Scientist: Which surface does the binder cover on this target, a DUF7674 family protein from Edaphocola? The binder is a 93-residue minibinder.

The target sequence is MIHKNEAAIAIIDIMPEAEQDIQTALNKGAFAVVQLFTQKIKQLVADERLAMAEQAMKIMDKIYGQGDHLLKLAVEHTFIFSLRSIAARTKNPCFWGCVPMGLYTAYIHQIYRSNI

The starting binder is VFEAVERRMKRKRVRPDPSVRVFLDVLRRADSGDLDTFMEAFAEFARSMHRQVYRRRDRDDDDDVEELEDIYLAVVDVFGEVFEEEEDDDDDD

Computed backbone of the complex, before any changes:
């Protein structure tokens, strides 16, 4: 089970340039860490850096799948909620193929609940 | 809990959308500030906002959707800050 500290370490490992920002967010809590990571992924997609965005989304998927209750909520309410907006930052249809299955499944379930 | 949430939302200038008012009203009427009540109020707010956002994207209102997303994410930020404070105890051993 991953907690907010392990999540922050995993993010810094793939985005060492974000270390200062992630540590500041960690002081605020798990939601702040995941929200910052979401913004970083959104920026990567807007910059057409889909290979790096895919790597980052694999880390987000690990945080979601292995995270504690608070991390799972944070991923659902920040990243998964934003996923449609993130996809809109690029016209590249390959974006959805970069989204890990666990995150994509959660996204589809969120949309399904909103239609009922 | 209500006062902490309301203060932070005012500081962030969160707009008084009907869903935000319902969320605050539920928190205000709660007879305890426990985390379970706070989580239930937030879950209902999130469900309402998800419904609005996902339905409006189907109806082609991009500007309105962006505004709703901004409101939602601001409330999520407030929720996360308040939730972490309640779980950590103010004193920090």
């Amino acid at each position: 089970m991953i907690h907010k500290n392990e999540a922050a370490i995993a993010i810094i490992d793939i985005m060492p340039e974000a270390e200062q920002d992630i540590q500041t967010a960690l002081n605020k809590g798990a939601f702040a860490v995941v929200q910052l990571f979401t913004q970083k992924i959104k920026q990567l997609v807007a910059d057409e850096r889909l290979a790096m965005a895919e790597q980052a989304m694999k880390i987000m998927d690990k945080i979601y799948g292995q995270g504690d209750h608070l991390l799972k909520l944070a991923v659902e309410h920040t990243f998964i909620f934003s996923l449609r907006s993130i996809a809109a930052r690029t016209k590249n249809p390959c974006f959805w193929g970069c989204v890990p299955m666990g995150l994509y499944t959660a996204y589809i379930h969120q949309i399904y609940r909103s239609n009922i | 809990v209500f006062e902490a949430v309301e203060r932070r939302m005012k500081r962030k200038r969160v707009r008084p959308d009907p869903s935000v008012r319902v969320f605050l009203d539920v928190l205000r009427r709660a007879d305890s500030g426990d985390l379970d009540t706070f989580m239930e109020a937030f879950a209902e707010f999130a469900r309402s906002m998800h419904r609005q956002v996902y339905r409006r994207r189907d109806r082609d209102d991009d500007d309105d959707v962006e505004e709703l997303e901004d409101i939602y994410l601001a409330v999520v930020d407030v929720f996360g800050e308040v939730f972490e404070e309640e779980e950590d105890d103010d004193d920090d051993d």

Colleague: A mostly helical face. Binder helices 3 and 4 lie across target F31, L70, L73, H77 and F81, with target K4 at one end and R84, Q110 and I111 at the other. All structures and binding effects here are computed predictions, not measurements.

Scientist: Each trial mutates the template, the best design so far. What does R51L/Y54Q do?

Colleague: In helix 3, binder R51 grazes target S114, while Y54 rests against target R84, Q110 and I111 and hydrogen-bonds to Q110. The calculation disfavors the pair. The variant has no reliable placement, perhaps because glutamine covers less surface than the ring.

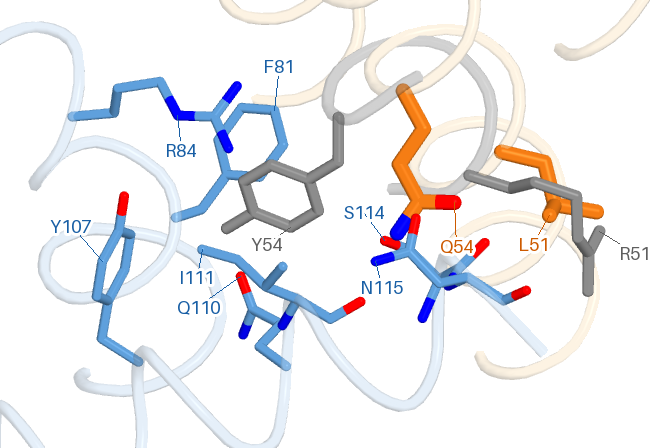
Y54Q and R51L overlaid on the template's pose near target R84, Q110, I111 and S114, with old side chains gray, new ones orange and target residues blue. Dashes in these pictures mark polar contacts in a single prediction; the text follows the consensus of the predictions, so the two can differ.

Scientist: And A46F/D88E?

Colleague: Binder A46, in helix 3, just brushes target H77, and D88, in helix 4, has no lasting contact. This is disfavored, and the binding mode becomes uncertain. A ring may not fit where alanine sits.

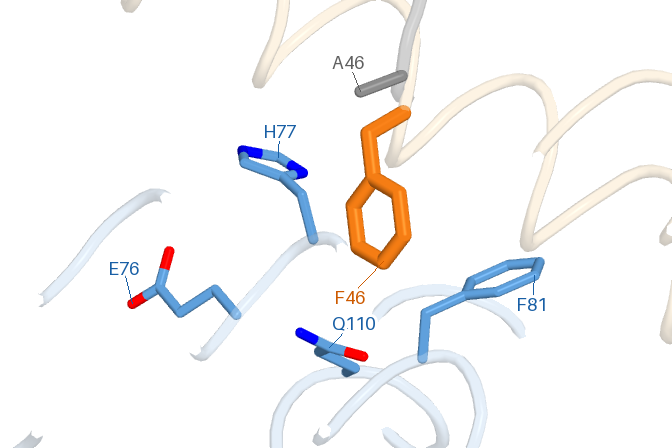
A46F beside target E76, H77, F81 and Q110.

Scientist: What about R55K/D77G?

Colleague: Both binder residues make only glancing contact, R55 with target N115 and D77 with target Q35. The calculation goes against the change and settles on no clear arrangement. Such light contacts explain little, though glycine could loosen helix 4.

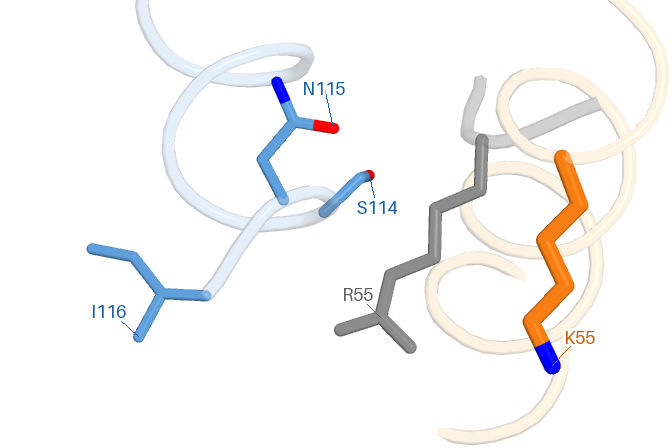
R55K near target S114, N115 and I116.

Scientist: How does Y54D/R57L fare?

Colleague: Binder Y54 covers the patch around target I111, and R57, also in helix 3, presses against target R84, positive against positive. The calculation is about indifferent, so the template stays. Binder D54 and D58 form salt bridges with target R84, and L57 touches it and S85. Better charge pairing may offset the missing ring.

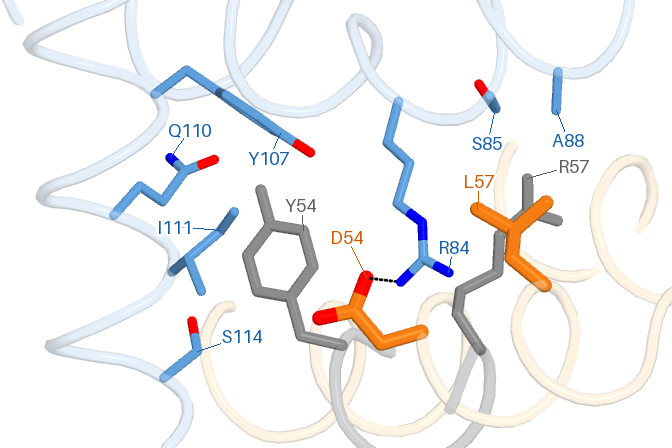
Y54D and R57L with target R84, S85, Q110 and I111.

Scientist: And V53Y/Y54A?

Colleague: Binder V53 leans on target F81, one position before the Y54 ring. The pair is strongly disfavored, with no dependable pose. Tyrosine might crowd target F81, while alanine offers neither the ring's surface nor a compensating charge.

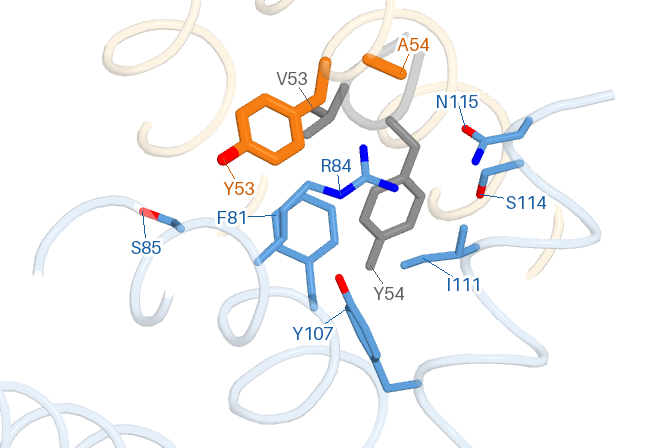
Y54A and V53Y near target F81, R84 and I111.

Scientist: What if the pair is R51L/Y54I?

Colleague: That again replaces the binder's light contact with target S114 and its ring against R84, Q110 and I111. The calculation disfavors it heavily and cannot place it with confidence. It differs from the milder R51L/Y54Q only at 54, so greasiness alone seems insufficient there. Isoleucine's branched shape may fit poorly.

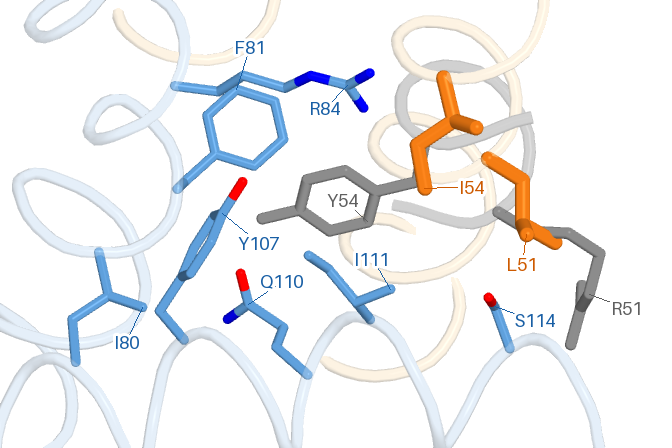
Y54I and R51L among target R84, Q110, I111 and S114.

Scientist: And Y54E/F79V?

Colleague: Besides that tyrosine, this removes binder F79, which meets target F31 from helix 4. It is neither favored nor disfavored, and the template stands. Binder E54 makes a salt bridge with target R84 and touches I116, so an acid again appears to stand in for the ring. Binder V79 has no steady contact, but F83 takes over against target F31.

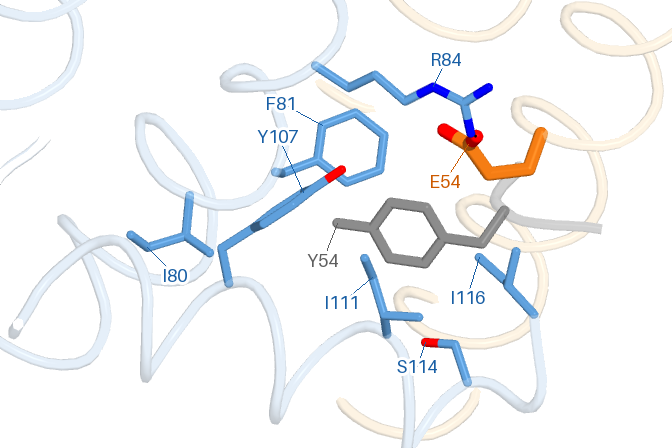
Y54E with target R84, I111 and I116.

Scientist: What happens with Y72T/E84R?

Colleague: In helix 4, binder Y72 lies against target H77 and F81 and hydrogen-bonds to H77. Binder E84 pairs with target K4, hydrogen-bonds to the A30 backbone and touches G29 and L70. The calculation comes down hard against this, leaving the pose unresolved. Threonine probably cannot span the ring's contacts, and arginine would face a positive lysine.

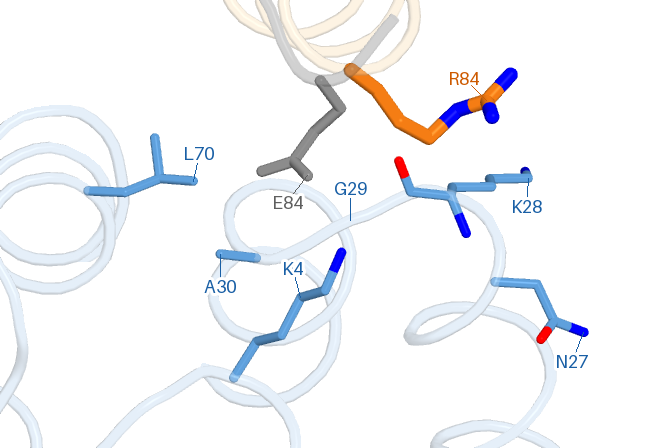
E84R overlaid on the template's pose near target K4, G29, A30 and L70.

Scientist: And F42G/E69R?

Colleague: Binder F42, in helix 3, contacts target H77, and E69, in helix 4, contacts target F81. This is strongly disfavored, and no trustworthy complex emerges. Glycine strips away a ring and may weaken the helix, while arginine adds positive charge in the region of target R84.

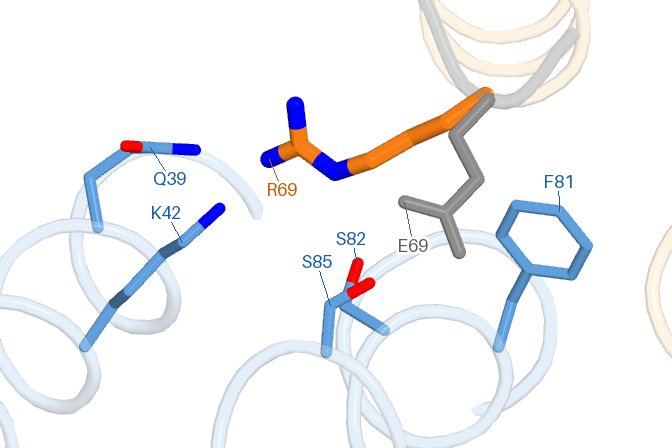
E69R overlaid on the template's pose near target F81, S82 and S85.

Scientist: What about D58S/E69L?

Colleague: Binder D58, in helix 3, has no persistent partner, while E69 sits against target F81. The calculation disfavors this by a wide margin, and the placement is uncertain. Both mutations remove acids, which may matter on approaching target R84.

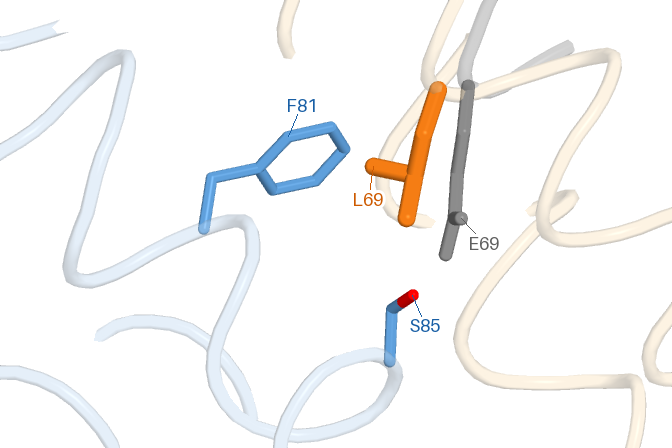
E69L beside target F81 and S85.

Scientist: How about M39E/R57F?

Colleague: Binder M39, in helix 3, touches target L73, and R57 sits against the like-charged target R84. The calculation favors the pair, which becomes the template. Binder E39 keeps its contact and adds a hydrogen bond to target H69. Binder F57 lies along target R84 and S85, and D58 gains a salt bridge with R84. Relieved repulsion and the new hydrogen bond could both contribute.

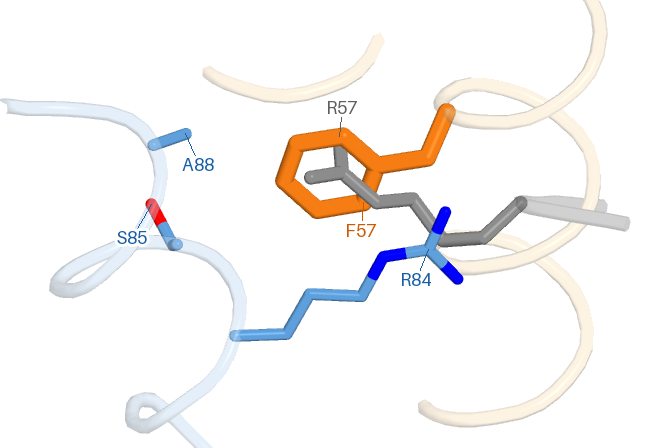
R57F with target R84, S85 and A88.

Scientist: And Y54F/D77L?

Colleague: In this template, binder Y54 rests on target I111, and D77 only skims target Q35. This is favored, and both mutations carry forward. Binder F54 nestles among target R84, Y107, I111 and I116, while L77 covers target F31 and Q35. Binder F57 also reaches target A88. Shedding a hydroxyl and a charge probably suits these largely nonpolar contacts, though neither mutation is isolated.

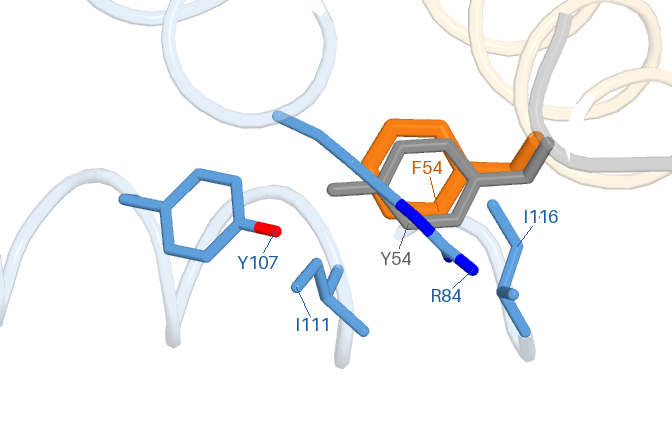
Y54F among target R84, Y107, I111 and I116.

Scientist: What does H50R/E69D do?

Colleague: Binder H50, in helix 3, touches target F81 and Q110. Binder E69 now hydrogen-bonds to target S85 and forms a salt bridge with target R89. The calculation strongly favors the pair, making it the template. Binder R50 keeps both contacts, hydrogen-bonds to target Q110 and extends to I116. Binder D69 retains the serine bond without the salt bridge, and M49 joins in against target F81. Arginine's reach is a plausible cause, but the shorter acid may share the credit.

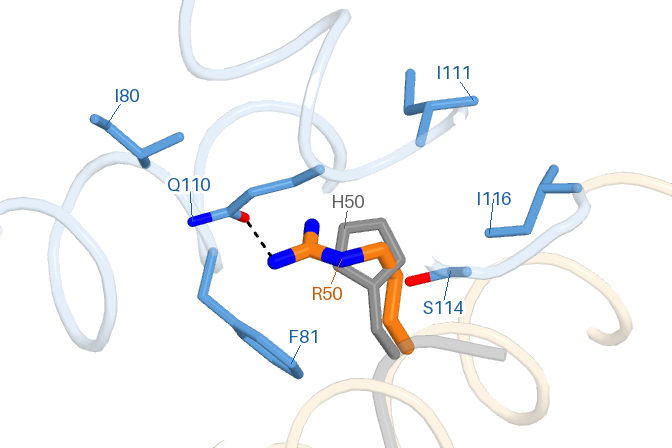
H50R with target F81, Q110 and I116.

Scientist: And E39P/E84R?

Colleague: Binder E39 hydrogen-bonds to target H69 and touches L73, while E84 engages target K4, L70 and the A30 backbone. This is heavily disfavored, with no credible pose. Proline may distort helix 3, and the charge reversal again sacrifices the pairing with target K4.

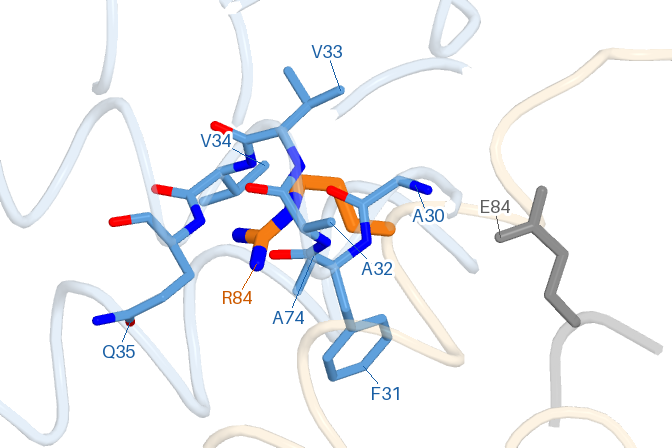
E84R overlaid on the template's pose near target A30, F31 and A32.

Scientist: What about F42L/F57L?

Colleague: Binder F42 meets target H77, and F57 spans target R84, S85 and A88. The calculation weighs strongly against the pair. Binder L42 still touches its histidine, but L57 keeps only target R84. Binder F54 loses target Y107, though binder E66 gains a salt bridge with target R89. Leucine was tolerated at 57 alongside Y54D, so it may simply cover less than the ring, and 42 may also contribute.

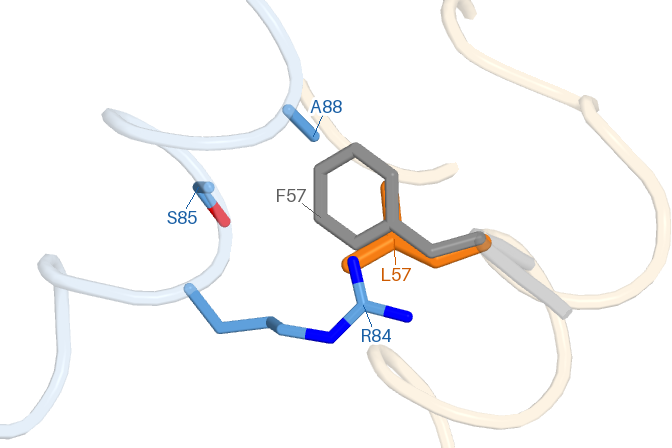
F57L beside target R84, S85 and A88.

Scientist: And D34E/A46R?

Colleague: Binder D34 lies in a loop with no stable target contact, and A46 lightly brushes target H77 and F81. The pair is strongly disfavored, and its binding mode is undetermined. Arginine may be too large for the gap.

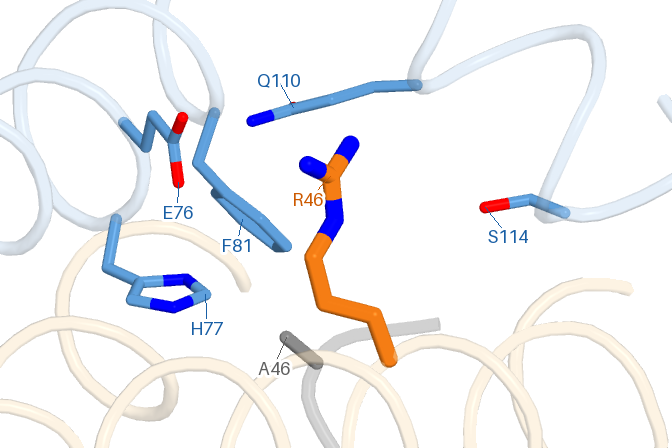
A46R overlaid on the template's pose near target H77, F81 and Q110.

Scientist: How does L35I/A46R compare?

Colleague: Binder L35, in helix 3, has no regular target partner, and A46 faces the same two rings. Again the calculation sharply disfavors the variant and finds no convincing placement. Suspicion falls on the shared arginine.

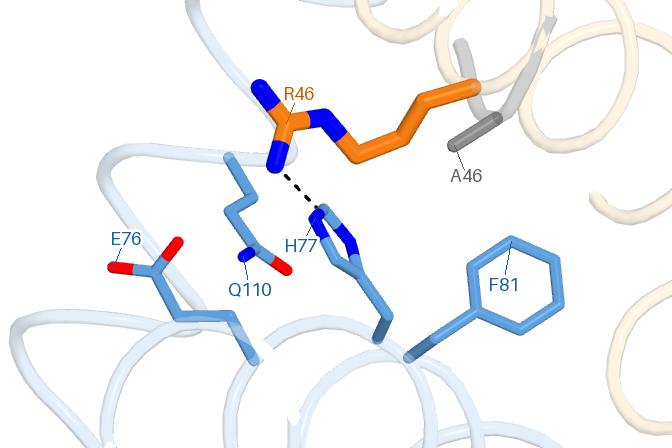
A46R beside target E76, H77, F81 and Q110.

Scientist: And A46R/E67R?

Colleague: Binder E67, in helix 4, makes no sustained contact, while A46 sits just off target H77 and F81. This too is strongly disfavored, without a well-defined complex. Given these varied partners and the A46F result, the alanine's light contact probably marks a tight space with little room to fill.

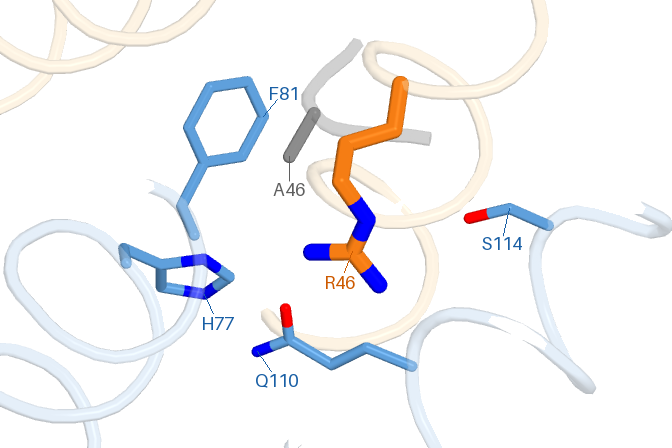
A46R overlaid on the template's pose near target H77, F81, Q110 and S114.

Scientist: Which design is best overall?

Colleague: The one carrying M39E/H50R/Y54F/R57F/E69D/D77L. The calculation favors it far above the start and predicts its interface confidently.

Its sequence is VFEAVERRMKRKRVRPDPSVRVFLDVLRRADSGDLDTFEEAFAEFARSMRRQVFRRFDRDDDDDVEELDDIYLAVVLVFGEVFEEEEDDDDDD

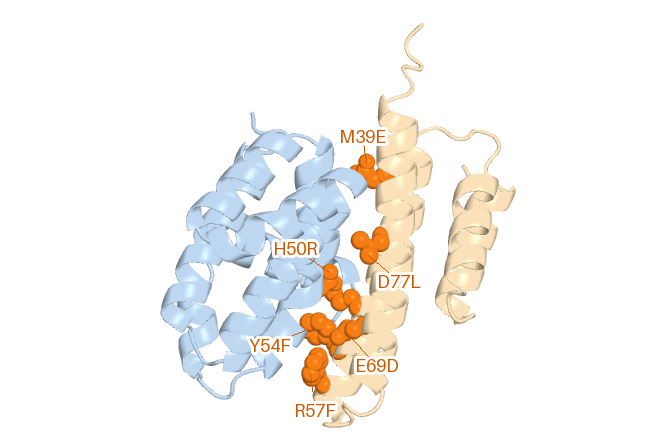
The whole final complex, with the target pale blue, the binder pale orange and side chains that differ from the start as orange spheres.

Scientist: So what does this target want from a binder?

Colleague: The predictions favor rings at binder 42 and 72 against target H77, and phenylalanines at 54 and 57 around target R84, with 54 reaching Y107 and I111. They favor arginine at binder 50, spanning target F81, Q110 and I116, and nonpolar side chains at binder 76 and 77 over target F31. Acids suit binder 39, 69 and 84, facing target H69, S85 and K4 respectively.

They argue against bulk at binder 46, arginine at 84, losing the acid at 69, and glycine or proline in the contacting helices. At 54, an acid appears tolerable, whereas variants with alanine, isoleucine or glutamine fare worse. Since every trial changes two residues, each single-position preference remains an inference.